Refining a nanobody against a phage tail assembly chaperone

The target was the phage tail assembly chaperone TAC from the Terrabacteria group, or possibly one domain of it. Its site was a mostly helical surface with adjoining loops.

Target sequence: MINDIRPKTITINLDRERHLKFDLNAFAELEEIYGDFETAMNEMTKGSIKAVRAILWAGLVHEDDSLTIKQVGSMTDMSNISYVVETISKAISEAMPKVDEKNA

Starting nanobody: QVKLEESGGGSVQTGGSLRLTCAASGRTDSIAWMGWFRQAPGKEREFVSGIFMLDQETGYADSVKGRFTISRDNAKNTVDLQMNSLKPEDTAIYYCAALEIDLNRRPLEVETYWGQGTQVTVSS

Folding the sequences together gives this model.
């Protein structure tokens, strides 16, 4: 029986240890800002720090709903951006089922 | 693959200026960020400056703010680092770096590419 459909959290060290999770609310928040999740992802891959910060924020709000994108922005800068993007990538992968793996 | 090639290094006296250029080639349409790091003898590599390719947000290490300016040419995959008011402490090998994010992979593939480095020497 394979029944683990819930996203796992990924630890990210920012101002303190925090835990990323891209749940349905995270996707809804990004949809509201960008129209859809794939647009937010496209903006990040094209080099938008605003998109990186919004995606990061959406993944943190499940644990701390008082965070704003501006506060999350103060936790990211050019010196840690590669680490932040890599960690976001891992968390998104945990939230999205693999394309070639389906329950029948 | 992304290849990075630095140019513009050399020797100048204190107070002088140099302009470094980094040219990216190969698979460049997924480059999200480009920037410069430097490494002096016996020290660890440190961040100098960077630019986000879409929104063009820039950042600088505190030690170079007000003296160095990073810019990019939108028509080309190049970034320049204008270095003014150079000090002996700026002597280092300067490395170009580029962050690639590949949207066509699951999980997203994130890769940092490095140039071979260019020497900057600032004499008293």
């Amino acid at each position: 029986m394979i029944n683990d459909i819930r996203p796992k959290t990924i630890t990210i060290n920012l101002d303190r240890e925090r835990h990323l999770k891209f749940d349905l609310n995270a996707f809804a928040e990004l949809e509201e800002i960008y129209g859809d999740f794939e647009t937010a992802m496209n903006e990040m891959t094209k080099g938008s720090i605003k998109a990186v910060r919004a995606i990061l924020w959406a993944g943190l709000v499940h644990e701390d709903d008082s965070l704003t994108i501006k506060q999350v922005g103060s936790m990211t800068d050019m010196s840690n951006i590669s680490y932040v993007v890599e960690t976001i990538s891992k968390a998104i992968s945990e939230a999205m089922p693999k394309v070639d793996e389906k329950n029948a | 693959q992304v290849k990075l090639e630095e140019s513009g290094g050399g020797s100048v006296q204190t107070g002088g200026s140099l302009r470094l250029t980094c040219a990216a080639s190969g698979r460049t349409d997924s480059i999200a960020w480009m920037g410069w790091f430097r490494q002096a003898p016996g020290k660890e590599r440190e961040f100098v400056s960077g630019i986000f390719m879409l929104d063009q947000e820039t950042g600088y290490a505190d030690s170079v703010k007000g003296r160095f300016t990073i810019s990019r040419d939108n028509a080309k995959n190049t970034v320049d680092l204008q270095m003014n008011s150079l000090k002996p402490e700026d002597t280092a090998i300067y490395y170009c770096a580029a962050l690639e994010i590949d949207l066509n992979r699951r999980p997203l593939e994130v890769e940092t590419y490095w140039g071979q480095g260019t020497q900057v020497t600032v004499s008293s």

These binding judgments came from predicted structures, and neither structures nor outcomes were measured. Numbering runs sequentially along each chain, not by an antibody scheme. Swapped residues always belong to the nanobody, and the residues they touch to the target. Each variant was compared with the baseline, the best design so far.

The first variant carried R106->I and L108->V in CDR3, where R106 grazed target M96 and L108 rested on S89. These swaps seemed to leave predicted affinity about where it was, and were dropped. I106 only brushed E101, while V108 kept S89, suggesting that a smaller aliphatic group sufficed there.

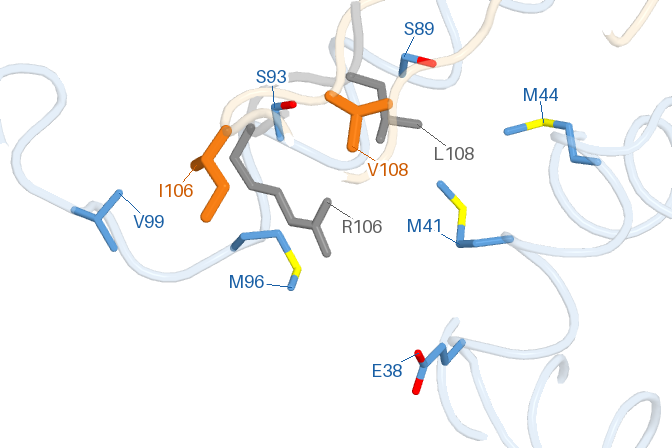
L108->V and R106->I near target S89 and M96, with old side chains gray, new ones orange and target residues blue. Throughout, dashed lines are the polar contacts of just the one model drawn; the text goes by what most predictions agree on, which may be fewer bonds.

Next came A32->M in CDR1 with R106->L. A32 lay lightly against target M44 through G47, and R106 against M96. The variant was predicted to bind about as strongly as the baseline, which stayed. M32 packed on M44, T45 and V85, while L106 had no steady partner, so extra packing brought no net gain.

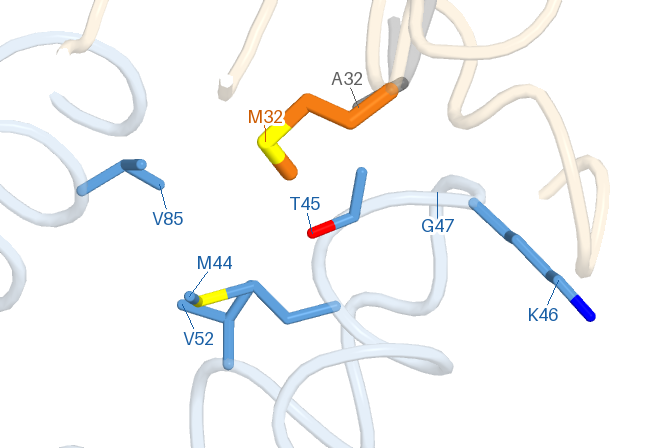
A32->M beside target M44, T45 and V85.

D55->N, L103->I and T112->M followed. In CDR2, D55 hydrogen-bonded to target S48 and the backbones of G47, I49 and K50. In CDR3, L103 covered M41 and T45, and T112 skimmed S82. Benchmarked against the baseline, this variant ranked far lower for predicted binding and was discarded. It had no reliable pose. Aspartate accepts hydrogen bonds well from backbone amides, so its loss was a plausible but unisolated cause.

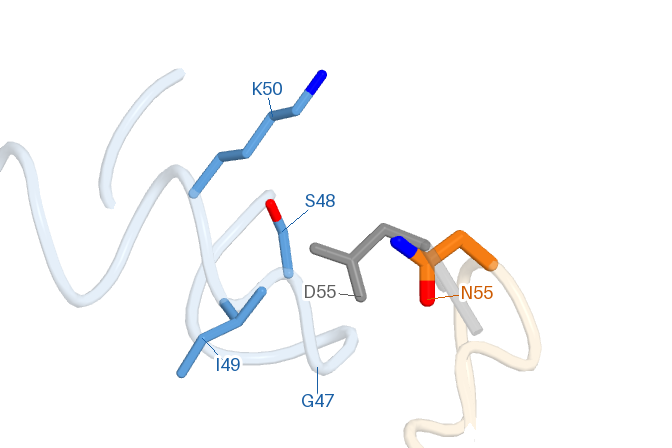
D55->N at target G47, S48, I49 and K50.

Another variant combined A32->G, F52->W and L99->F. A32 grazed target M44 through G47, F52 in CDR2 lay on G47, I49, M78 and I81, and L99 in CDR3 met S82 and V85. The models suggested it might well bind less avidly, and it was dropped. G32 remained peripheral and W52 added V52, but F99 traded both its partners for I81. The larger rings may have fitted less well.

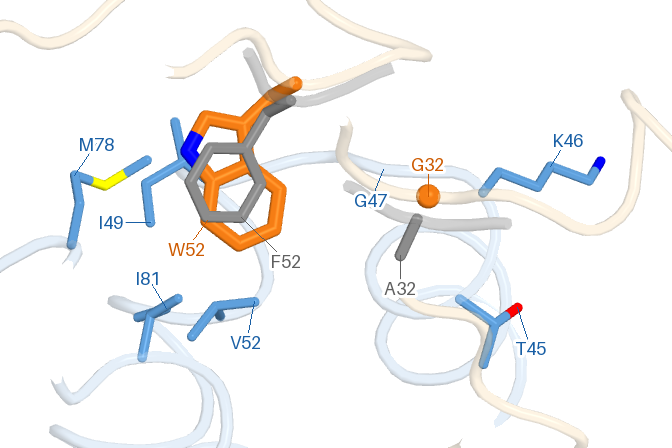
F52->W and A32->G among target T45, G47, I49, M78 and I81.

E57->I and I101->L altered a CDR2 contact with target I49 and a CDR3 contact with M44, T45 and V85. Predicted association was about on par with the baseline, which remained. Both new residues kept the same partners, so the glutamate's charge and the isoleucine's exact branching appeared dispensable.

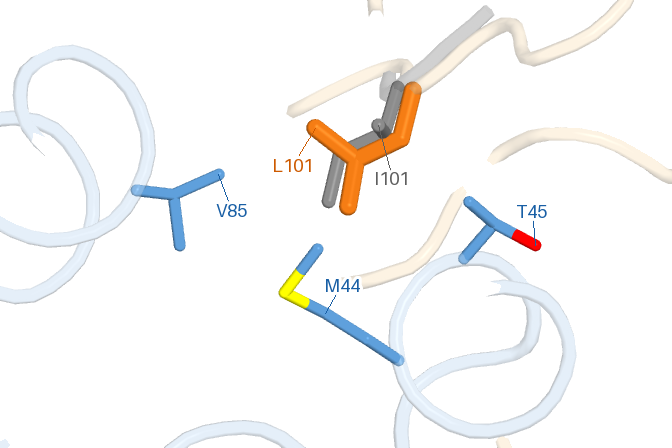
I101->L against target M44, T45 and V85.

G50->I and G59->S replaced CDR2 glycines that scarcely reached target M78. Modelled affinity seemed essentially unchanged, and neither was kept. Both side chains packed on M78, which apparently accommodated them to no advantage.

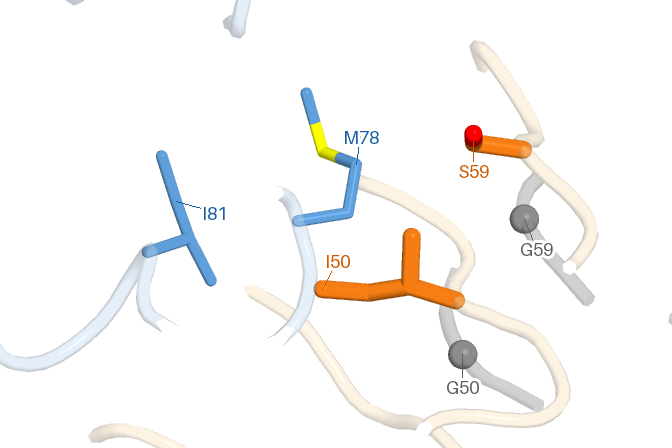
G50->I and G59->S near target M78 and I81.

S30->N, D55->W and L99->K came together. S30 in CDR1 brushed target T45, D55 bonded to the G47 to K50 stretch, and L99 covered S82 and V85. When binding was assessed, it was predicted to be far weaker, and the variant was dropped. No dependable pose emerged. Losing the aspartate's hydrogen bonds or putting a charge against valine could each have contributed.

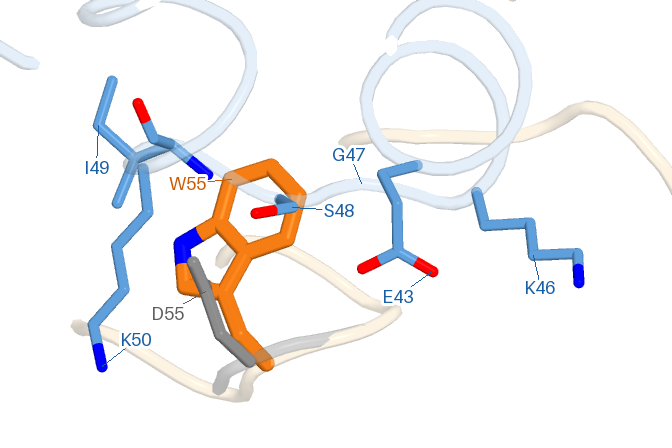
D55->W, laid onto the baseline's pose, beside target G47, S48, I49 and K50.

S30->D and F52->M changed the light touch on target T45 and the ring lying on G47, I49, M78 and I81. This variant ranked above the baseline for predicted binding and replaced it. D30 packed on T45, while M52 kept the ring's partners and added S48. Flexible methionine may have followed the surface better, though the swaps were not separated.

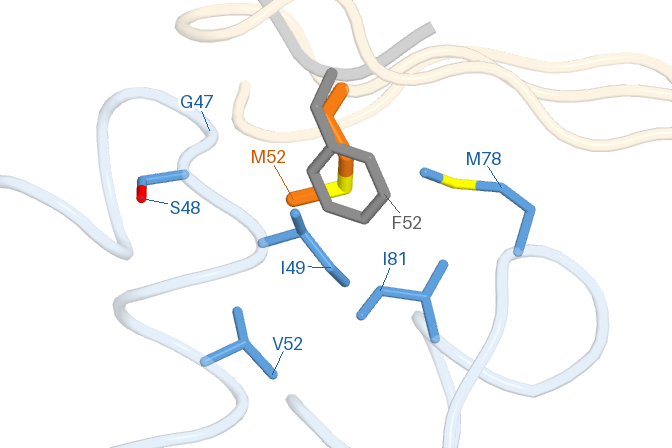
F52->M among target G47, S48, I49, M78 and I81.

M52->L was paired with L108->H. M52 spanned target G47 through I49, M78 and I81, while L108 now touched S89 and I92 and made a backbone hydrogen bond to S93. The nanobody was expected to bind far less avidly, and both swaps were rejected. With no trustworthy pose, leucine's branching and histidine's polarity were only suspects.

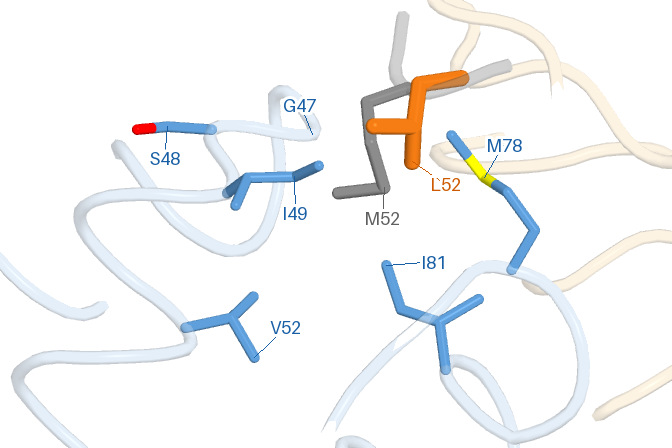
M52->L beside target G47, I49, M78 and I81.

D30->Y and G50->N replaced a residue packed on target T45 and one just reaching M78. Predicted association was disfavored relative to the baseline, which stood. N50 packed on M78 and bonded to its backbone, but Y30 only grazed T45, and the nanobody's framework F47 lost M78. The new bond may have come at the cost of existing packing.

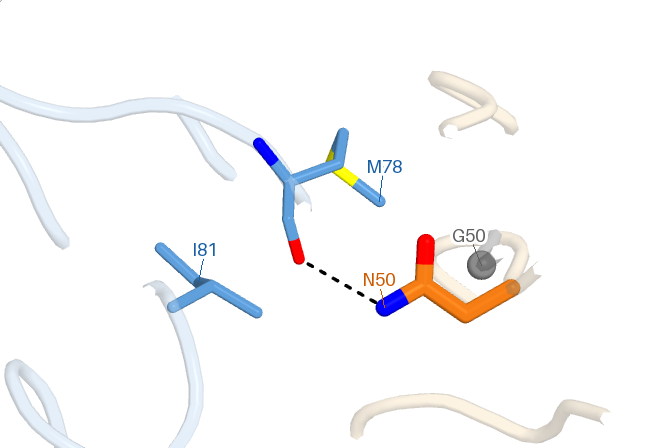
G50->N near target M78 and I81.

G50->L, L108->Y and T112->N were then combined. G50 skimmed target M78, L108 met S89, I92 and S93, and T112 now hydrogen-bonded to E86. The swaps appeared to lower predicted affinity and were dropped. L50 reached M78 and I81, and N112 bonded to S82 and E86, but Y108 left S89. That loss perhaps outweighed the additions.

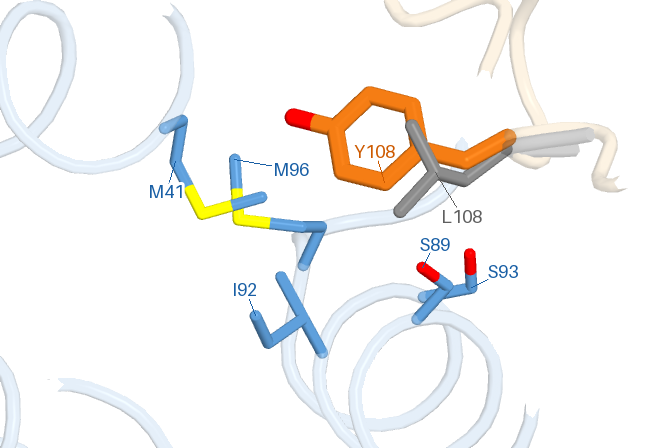
L108->Y near target S89, I92 and S93.

M52->F restored the original ring at the patch around target I49 and M78, alongside T112->S at the contact with E86. Binding was computed to be weaker than the baseline's, so neither stayed. F52 lacked the S48 contact, and S112 lost the E86 bond and merely brushed S82. This fitted a preference for methionine at 52 without isolating it.

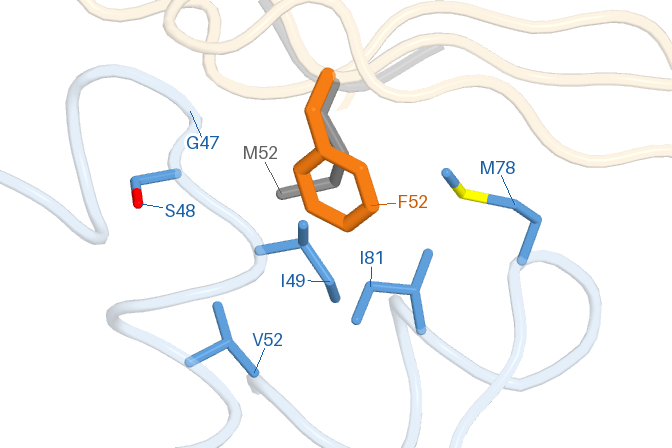
M52->F among target G47, S48, I49, M78 and I81.

In the variant with A32->S, G50->F and T58->W, the alanine had come to pack on target T45, while the two CDR2 residues grazed M78. Against the baseline it ranked far lower for predicted binding and was set aside. No pose was convincing, though two new aromatic rings near M78 could have caused crowding.

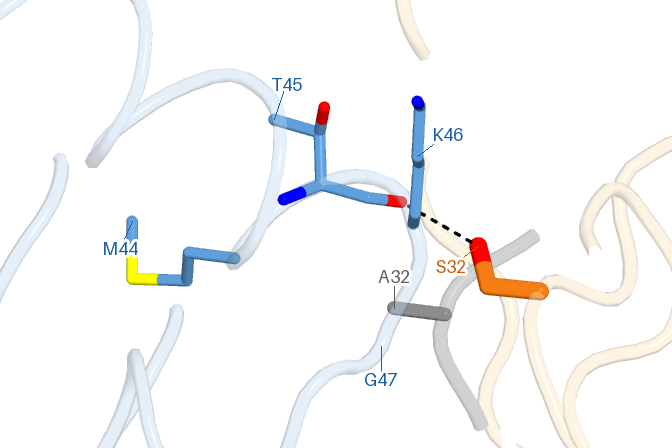
A32->S beside target M44, T45, K46 and G47.

L103->W and P107->L both lay in CDR3, where L103 touched target M41, N42 and T45 and P107 skimmed S93. The models suggested this variant might well bind more avidly, and it became the baseline. W103 spread over F37, E38, M41 and I92 and hydrogen-bonded to E38, while the nanobody's L108 gained M44 and moved its backbone bond to S89. L107 stayed peripheral, making the indole, with its broad face and donor nitrogen, the likelier contributor.

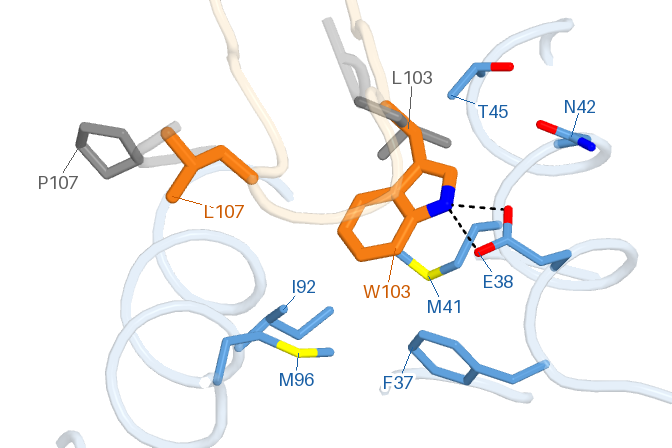
L103->W and P107->L near target F37, E38, M41 and I92.

W33->F, L54->G and D102->R touched all three CDRs. W33 rested on target I81, L54 packed on K46 through S48 with backbone bonds to K46 and G47, and D102 grazed T45. Predicted association was favored over the baseline, and all three were carried forward. F33 reached M78 as well as I81, G54 kept the backbone bonds, and R102 remained marginal. The nanobody's D55 and T112 gained bonds to S48 and S82, though its M52 lost S48. Smaller residues may have let the loops settle better.

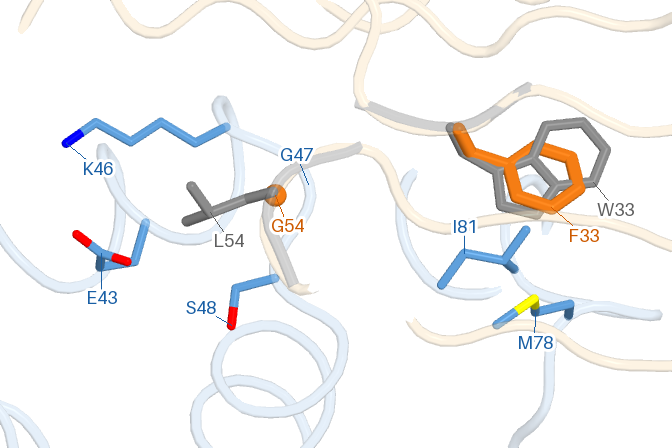
L54->G and W33->F near target K46, G47, M78 and I81.

R106->S and L108->Y replaced an arginine now lying on target V99 and a leucine touching M44 and S89, with a backbone bond to the latter. Predicted affinity seemed to fall, and the baseline held. S106 had no stable contact, and Y108 shifted to M41 and I92. Tyrosine again left S89, suggesting it was too bulky for that seat.

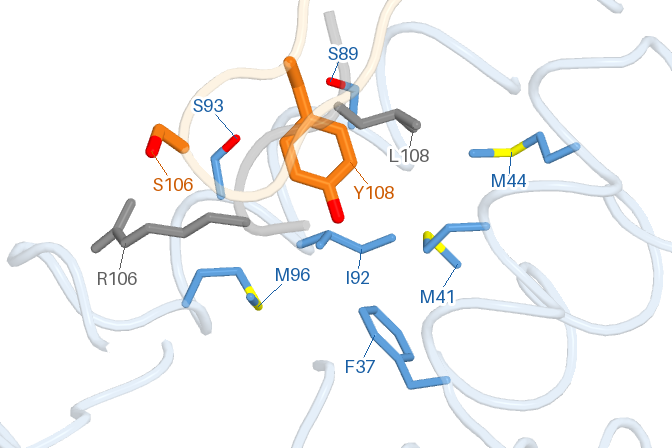
L108->Y and R106->S near target M41, M44, S89, I92 and V99's neighbor M96.

D30->P and I101->Y changed a now faint contact with target T45 and the packing on M44, T45 and V85. The variant was predicted to bind less strongly and was dropped. Both residues kept their partners, but the nanobody's L99 lost V85, and its D55 and T112 lost bonds to S48 and S82. The ring may have disturbed the surrounding fit.

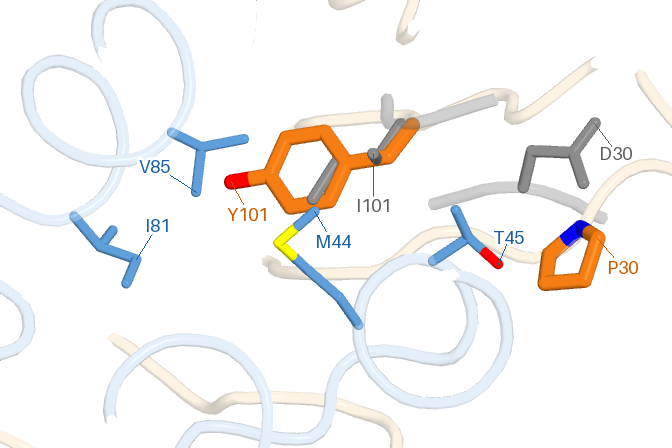
I101->Y and D30->P near target M44, T45 and V85.

M52->R and I101->F altered the packing on target G47, I49, M78 and I81 and on M44, T45 and V85. Benchmarked against the baseline, the variant ranked far lower for predicted binding and was rejected. F101 kept its partners, but R52 retained only G47, bonding to its backbone, and the nanobody's G54 and D55 lost their backbone bonds to K46 and G47. A charge in this hydrophobic patch probably unseated CDR2.

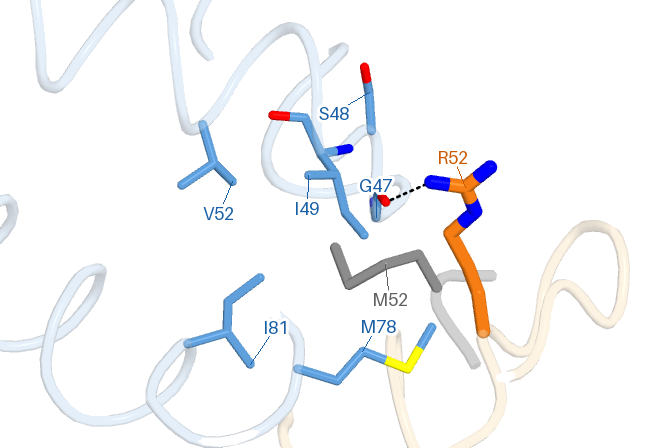
M52->R beside target G47, I49, M78 and I81.

The best design carried S30->D, W33->F, F52->M, L54->G, D102->R, L103->W and P107->L. It had a confidently modelled interface and ranked far above the start for predicted binding.

Final nanobody: QVKLEESGGGSVQTGGSLRLTCAASGRTDDIAFMGWFRQAPGKEREFVSGIMMGDQETGYADSVKGRFTISRDNAKNTVDLQMNSLKPEDTAIYYCAALEIRWNRRLLEVETYWGQGTQVTVSS

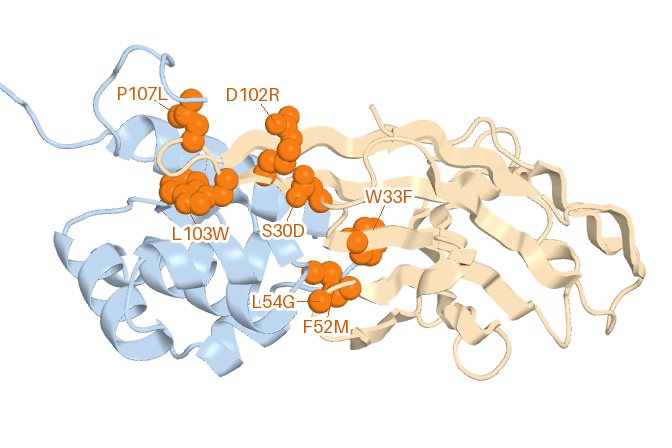
The final complex, with the target pale blue, the nanobody pale orange and side chains that differ from the start as orange spheres.

Although swaps were never tested singly, the predictions favored hydrophobic cover for target I49, M78 and I81, chiefly from nanobody M52, F33 and F47. The target's K46 to I49 stretch suited backbone pairing with G54 and D55, supported by the aspartate side chain. Along the helices, they favored aliphatic residues at nanobody 99, 101, 108 and 110 against target M44, V85 and S89, tryptophan at 103 against F37, E38, M41 and I92, and a hydrogen-bonding threonine at 112. They argued against replacing D55, placing charge at 52, putting rings at 99, 101 or 108, and crowding target M78.